Researcher: The target is Venom CUB domain protein 5: MKVLLGLVLCSLISASFAQSHASALIRGMPVRRFFERWYPKGMPPFTDFTYTLNTTPDMVIELHCPAIYLFKPCSEYMFKIHDGDDVQVICETRKKFFYTSKSNTLSVQIITGKKPLKNCPKCSARPIKKT

The starting minibinder is: DEALMNRMYRQFAQQNDDLYDEFLDELDAFRARRAAAGPESDEEQLRAEREFFLDFLRRHPAEFADVLAMAQ

Predicted complex (target, then binder):
Amino acid sequence: MKVLLGLVLCSLISASFAQSHASALIRGMPVRRFFERWYPKGMPPFTDFTYTLNTTPDMVIELHCPAIYLFKPCSEYMFKIHDGDDVQVICETRKKFFYTSKSNTLSVQIITGKKPLKNCPKCSARPIKKT
Amino acid sequence: DEALMNRMYRQFAQQNDDLYDEFLDELDAFRARRAAAGPESDEEQLRAEREFFLDFLRRHPAEFADVLAMAQ
């Protein structure tokens, strides 16, 4: 009983405390790389970092990632794009990746597991007019 | 024309990853210089950054002649 309770508690504690957040208001041309603090050294283990982008109500957000270097399976390492209720999960290599939000806000989240992630994603974003 | 600028930017951003990185580095420096010169409206910033983008293309004409031709 105690060992099982301890394992459950450790899992819950790990999931609860591995999260951080940042926000930016996008104005003009592309915002510089989101995960710059970790370039070029890579991301530490147990990172759960979300960068939230906002623009004016008449605009949407275009995300551009020249490369996202991740690998299957989606067990520990994920790049998530949150567009309101729509969540796109990326856990494989993508190149020349573009994503356009439906609204004036977009969140990009990266999750790392037990080992550091050496190839930090390089992404930028810019506001564009709704069509 | 905003649709034209979007098409030019997307083509530019895909053509050369090294020059795209250089553009972002130079844009950061450009923004730092403008912030040091004082506050400006969003419209002034957008106009200045659009001109910065076009000037960057003009400084690399061998690579981006096709992108520049879109702006006839």

Modeller: All structures and effects here are computed predictions, not measurements.

Researcher: The first mutant carries Glu2Trp and Arg10Lys in helix 1, and Asp25Glu in helix 2. Glu2 touches target Lys129, Arg10 pairs with target Glu62, and Asp25 with target Arg32 and Arg33. What happens?

Modeller: Predicted binding is weaker, so the starting design stays. Trp2 adds target Gly28 and Met59, and Lys10 keeps its salt bridge, but Glu25 loses Arg32, which may outweigh the gains.

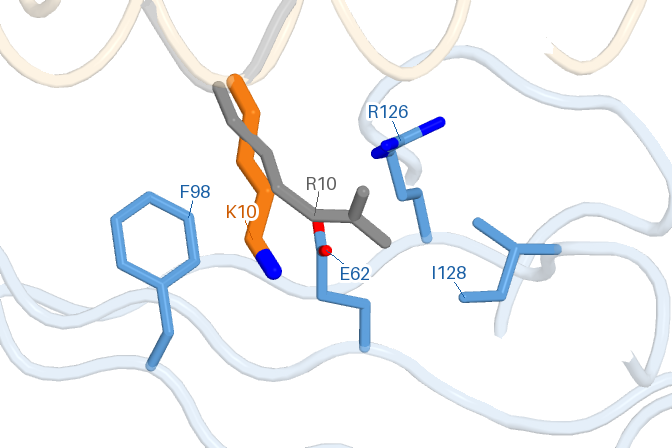
Arg10Lys near target Glu62 and Phe98, with the old side chain gray, the new orange and target residues blue. Throughout, dashed lines are the polar contacts of just the one model drawn; the text counts only contacts that most of the models share.

Researcher: What about Ala13Thr, Asp28Glu and Glu49Gln? Ala13 grazes target His64 and Phe98, Asp28 pairs with target Arg32, and Glu49, in helix 3, hydrogen-bonds to target Met29's backbone.

Modeller: Binding is predicted to be far weaker, with no reliable placement. Branched threonine may crowd the interface, or the polar contacts may suffer.

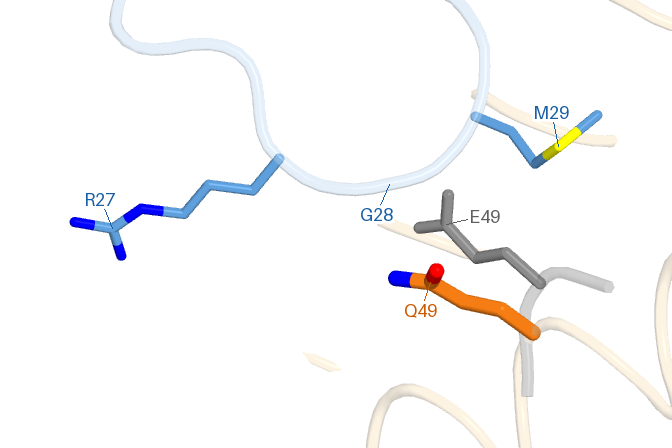
Glu49Gln overlaid on the earlier pose, near target Met29.

Researcher: And Glu2Asp, Tyr9Phe and Gln14Glu in helix 1? Glu2 meets target Lys129, Tyr9 lies against target Met29, Pro30 and Arg126, and Gln14 grazes target Lys96 and Phe98.

Modeller: Predicted binding is stronger, making this the current lead. Asp2 forms a salt bridge with Lys129, Phe9 retains Met29 and Arg126, and Glu14 rests on Phe98 with a backbone hydrogen bond to Lys96. Binder Asp17 also pairs with Lys96. Better placement of acids beside lysines plausibly helps.

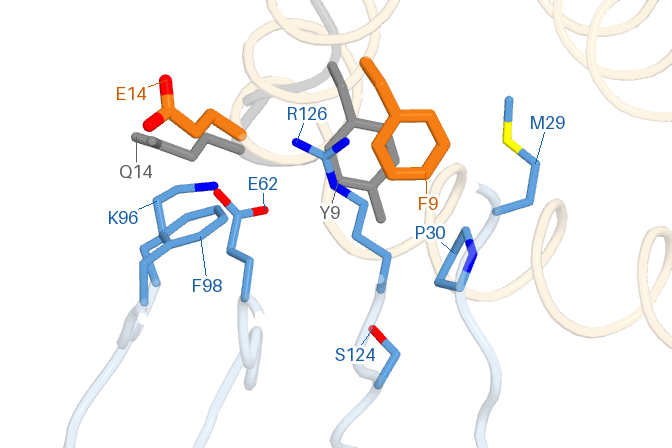
Tyr9Phe and Gln14Glu near target Met29, Lys96 and Phe98.

Researcher: Next are Asp18Glu and Arg31Gln in helix 2, and Asp42Glu in helix 3. Asp18 has no lasting contact, Arg31 leans on target Pro30, and Asp42 brushes target Ile26.

Modeller: Modelled binding is much weaker, and the complex is uncertain. Both acids keep their charge, so losing arginine is my main suspect.

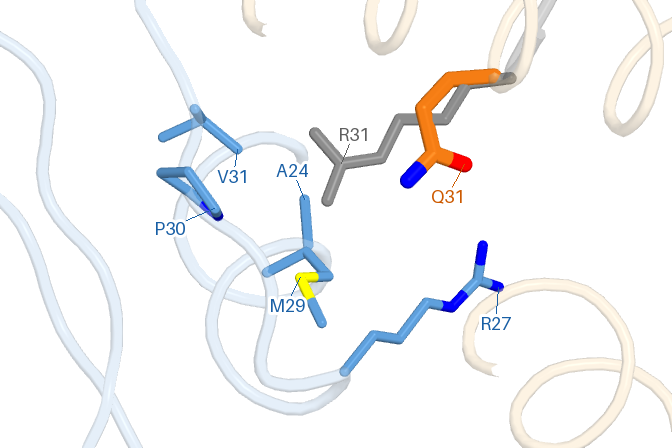
Arg31Gln overlaid on the earlier pose, near target Met29 and Pro30.

Researcher: How do Asp2Glu, Leu27Ile and Arg31Glu fare? Asp2 pairs with target Lys129, Leu27 lacks a steady partner, and Arg31 touches target Pro30.

Modeller: They give far weaker predicted binding and no dependable arrangement. Reversing the charge at position 31 could be responsible, though it isn't isolated.

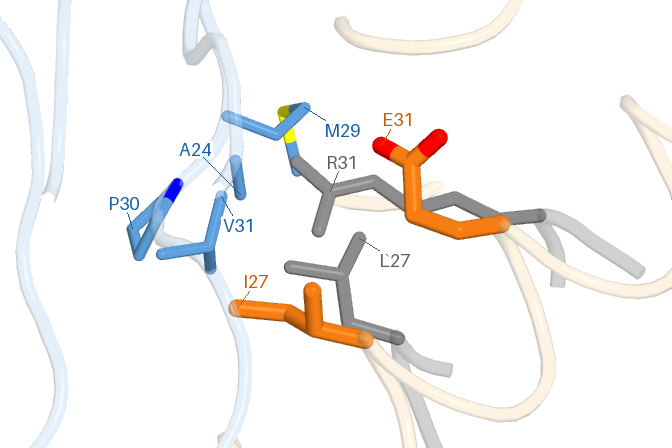
Arg31Glu and Leu27Ile near target Met29 and Pro30.

Researcher: Consider Ala3Leu, Asn6Asp and Asp21Glu. In helix 1, Ala3 makes no regular contact and Asn6 hydrogen-bonds to target Arg126. In helix 2, Asp21 pairs with target Lys122.

Modeller: This mutant becomes the current lead, with stronger predicted binding. Leu3 reaches target Lys129. Asp6 makes a salt bridge and backbone hydrogen bond with Arg126, touches target Ile128 and bonds to Lys129's backbone. Glu21 loses its salt bridge, so the gain probably comes from helix 1 gripping this basic strand.

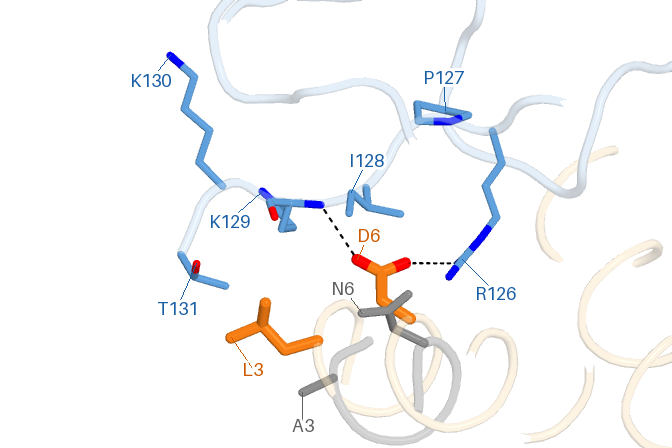
Asn6Asp and Ala3Leu near target Arg126, Ile128 and Lys129.

Researcher: What of Met5Phe, Asn16Ser and Val67Ile? Met5 skims target Met29, while Asn16, in a loop, and Val67, in helix 4, lack steady contacts.

Modeller: Predicted binding is essentially unchanged, and the current lead stays. Phe5 settles against Met29, Ser16 grazes target Lys96, and Ile67 remains unengaged. These positions seem peripheral.

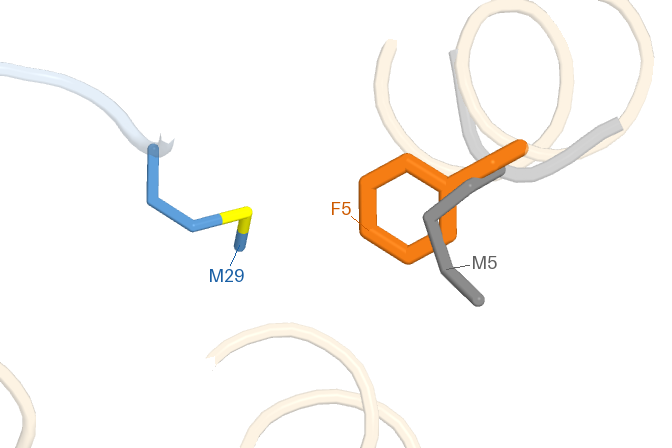
Met5Phe beside target Met29.

Researcher: And Phe9Tyr, with Leu46Phe and Phe53Asn in helix 3? Phe9 covers target Met29, Pro30 and Arg126, Leu46 brushes target Gly28, and Phe53 also meets Met29.

Modeller: Computed binding is far weaker, without a trustworthy placement. The starting design accommodates Tyr9, so I suspect polar Asn53 beside the greasy methionine, or crowding by Phe46.

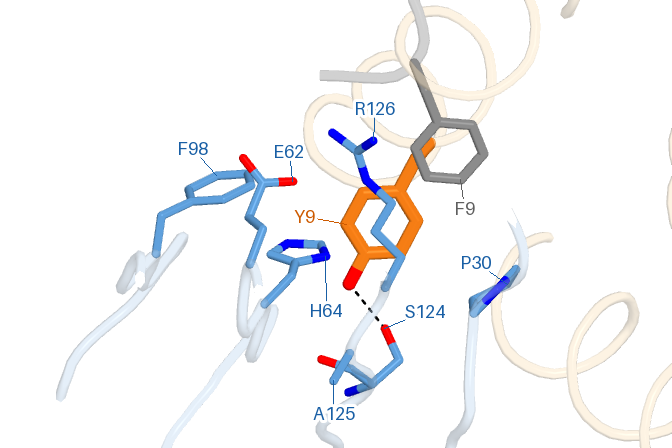
Phe9Tyr near target Pro30 and Arg126.

Researcher: Take Glu14Asp, Leu24Val and Asp42Glu. Glu14 engages target Lys96 and Phe98, Leu24 in helix 2 lies against target Pro30 and Arg32, and Asp42 is now unengaged.

Modeller: Much weaker binding is predicted, with the geometry unresolved. The shorter side chains at 14 and 24 may no longer reach their partners.

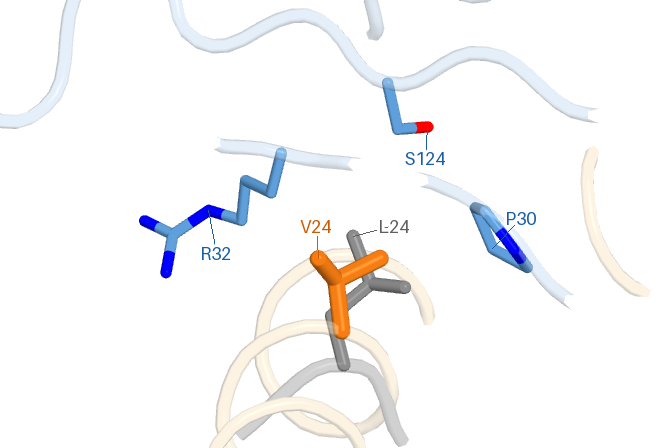
Leu24Val near target Pro30 and Arg32.

Researcher: What follows from Arg10Glu, Glu14Gln and Phe23Ile? Arg10 pairs with target Glu62, Glu14 bonds to target Lys96, both touch target Phe98, and Phe23 skims target Met29.

Modeller: Predicted binding is far weaker, and no clear complex emerges. Glu10 would face another acid, so repulsion is a likely contributor.

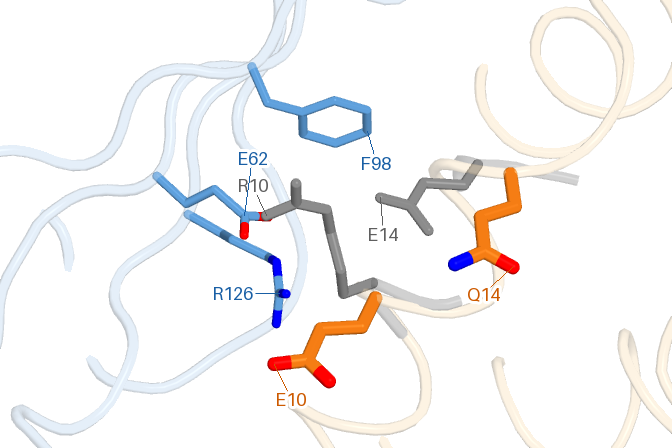
Arg10Glu and Glu14Gln overlaid on the earlier pose, near target Glu62 and Phe98.

Researcher: Asp2Glu, Leu3Ala and Asp6Asn restore starting residues. All three positions currently contact target Lys129, and Asp6 also holds target Arg126 and Ile128. The result?

Modeller: Modelled binding becomes much weaker. Asn6 still hydrogen-bonds to Arg126 and touches Ile128, but the salt bridge and these positions' Lys129 contacts vanish. That suggests this strand is an important anchor.

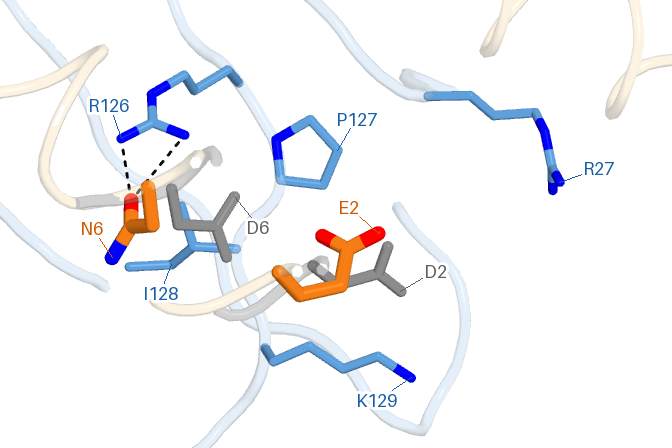
Asp6Asn and Asp2Glu near target Arg126 and Lys129.

Researcher: How about Phe9Asp, Glu14Gln and Arg31Tyr? Phe9 covers target Met29, Pro30 and Arg126, Glu14 meets target Lys96 and Phe98, and Arg31 now hydrogen-bonds to the backbone of Met29 and Pro30.

Modeller: Expected binding is far weaker, with no reliable fit. Aspartate probably cannot replace the ring's packing, nor tyrosine the arginine's hydrogen bonds.

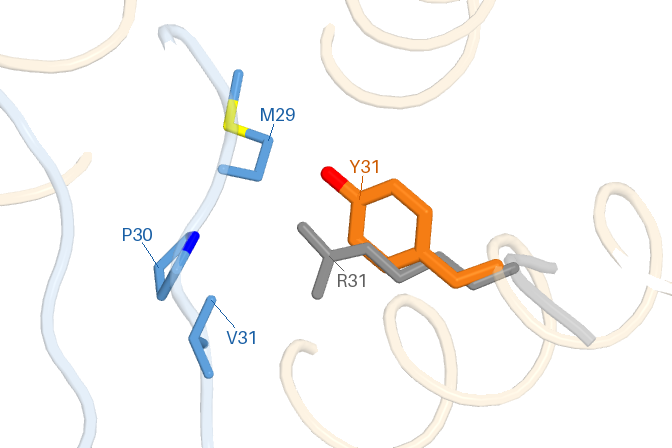
Arg31Tyr overlaid on the earlier pose, near target Met29 and Pro30.

Researcher: And Asp2Glu, Ala13Asp and Arg31Gln? The old residues meet the target at Lys129, Phe98 and the backbone of Met29 and Pro30, respectively.

Modeller: The prediction is much weaker binding and an uncertain placement. A charge against Phe98 could be costly, and glutamine may fall short of that backbone.

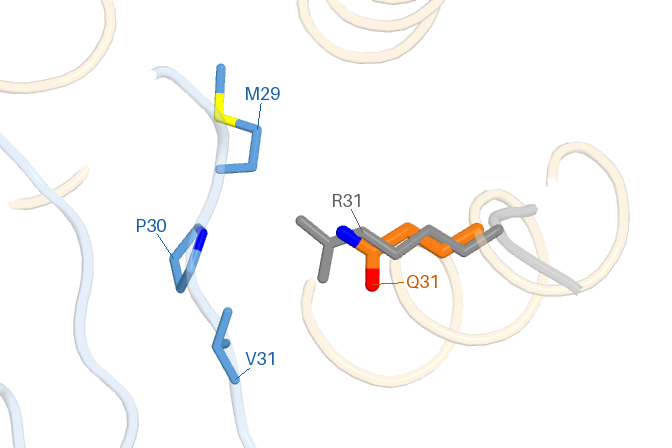
Arg31Gln overlaid on the earlier pose, near target Met29, Pro30 and Val31.

Researcher: What do Asp6Ser, Arg10Trp and Asp17Tyr do? The original side chains form salt bridges with target Arg126, Glu62 and Lys96, respectively.

Modeller: They make predicted binding far weaker, leaving no credible arrangement. Removing those complementary charges together is the likely cause.

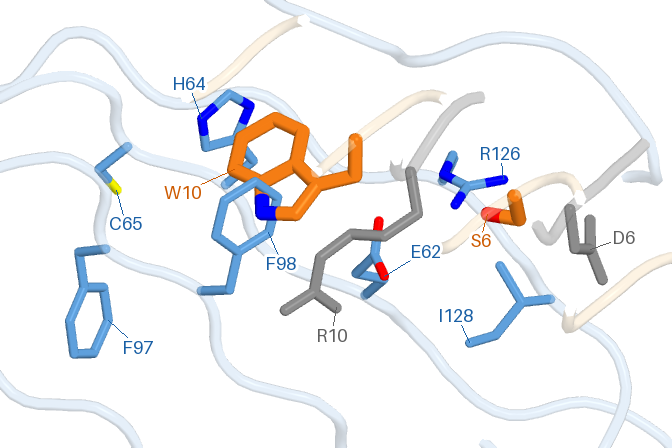
Arg10Trp and Asp6Ser overlaid on the earlier pose, near target Glu62 and Arg126.

Researcher: Next come Ala13Gln, Asp28Tyr and Leu46Gln. Ala13 touches target Phe98, Asp28 pairs with target Arg32, and Leu46 grazes target Gly28.

Modeller: Computed binding is much weaker. Gln13 hydrogen-bonds to target His64, and Tyr28 and Gln46 to the backbones of target Arg33 and Arg27. But the binder shifts: Leu3 and Asp6 lose target Lys129, Phe9 loses target Pro30, and position 28 loses its salt bridge. The new bonds apparently cannot compensate.

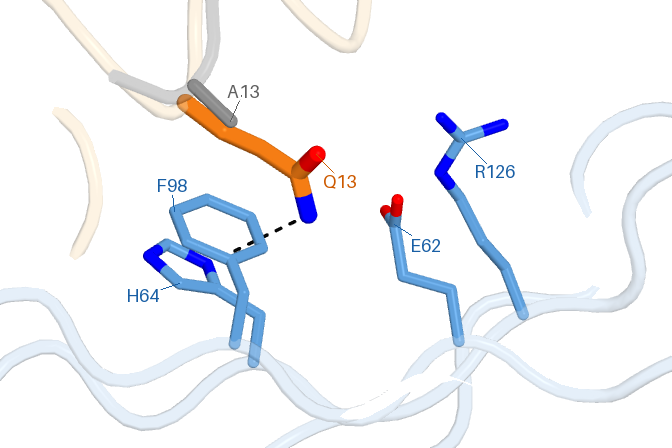
Ala13Gln near target His64 and Phe98.

Researcher: What about Phe9His, Arg10Val and Phe53Met? Both phenylalanines touch target Met29, while Arg10 engages target Glu62 and Phe98.

Modeller: Far weaker binding is expected, and the contacts are unclear. Poorer packing around Met29 and the missing positive charge could both contribute.

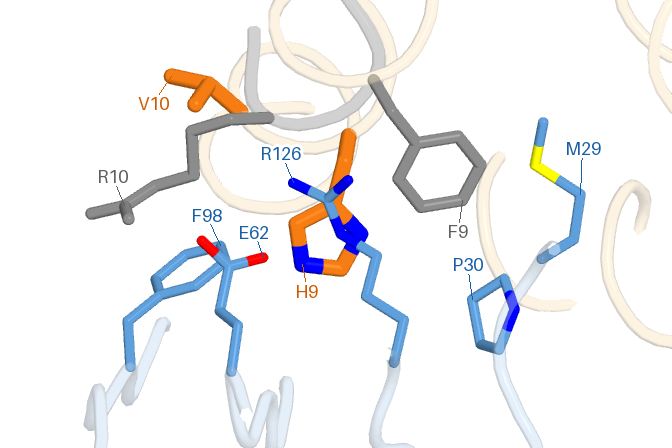
Phe9His and Arg10Val overlaid on the earlier pose, near target Met29 and Glu62.

Researcher: And Asp2Glu, Glu21Asp and Arg31Gln? Asp2 touches target Lys129, Glu21 skims target Arg32, Pro66 and Lys122, and Arg31 bonds to target Met29 and Pro30.

Modeller: Predicted binding is much weaker, with no settled complex. Earlier leads accommodate Asp21 and the starting design has Glu2, which points toward Arg31Gln without proving it.

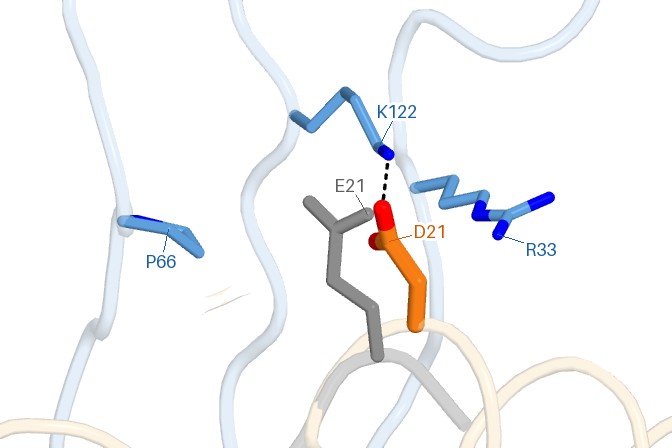
Glu21Asp near target Pro66 and Lys122.

Researcher: How do Asp6Glu, Glu14Tyr and Arg31Glu fare? Asp6 holds target Arg126, Ile128 and Lys129, Glu14 meets target Lys96 and Phe98, and Arg31 bonds to target Met29 and Pro30.

Modeller: Modelled binding is far weaker, and the placement is unreliable. Glu31 cannot donate arginine's hydrogen bonds, and the larger residues at 6 and 14 may fit poorly.

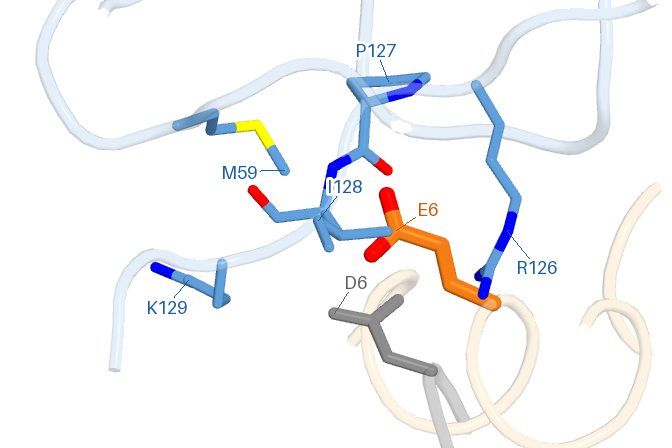
Asp6Glu overlaid on the earlier pose, near target Arg126 and Lys129.

Researcher: Which design is best overall?

Modeller: The one carrying Glu2Asp, Ala3Leu, Asn6Asp, Tyr9Phe, Gln14Glu and Asp21Glu. Its modelled interface is confident, and its predicted binding is far stronger than the starting design's: DDLLMDRMFRQFAEQNDDLYEEFLDELDAFRARRAAAGPESDEEQLRAEREFFLDFLRRHPAEFADVLAMAQ

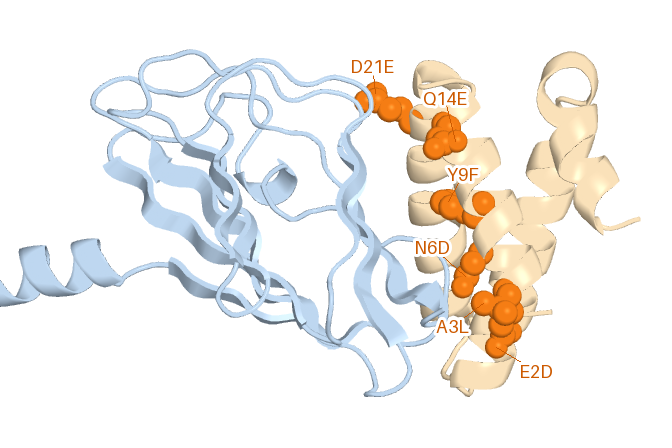
The final complex, with the target pale blue, the binder pale orange and side chains that differ from the start as orange spheres.

Researcher: What does this target want from a binder?

Modeller: The predictions favor acids facing its basic residues: binder Asp6 at target Arg126, Asp17 at Lys96, and Asp25 and Asp28 at Arg32. Binder Asp2 and Leu3 sit against target Lys129, Glu14 meets target Lys96 and Phe98, and Arg10 supplies a positive charge for target Glu62.

They also favor hydrophobic cover for the target's Met29 and Pro30 loop, from binder Phe9, Leu24 and Phe53, with Arg31 and Glu49 bonding to its backbone. Binder Tyr20, never varied, lies against target His64 and Pro66, and small Ala13 fits beside target Phe98.

They argue against replacing binder Arg31, removing salt bridges, enlarging Ala13, or making the hydrophobic contacts shorter or more polar. Because the mutations come in groups, each individual preference remains an inference.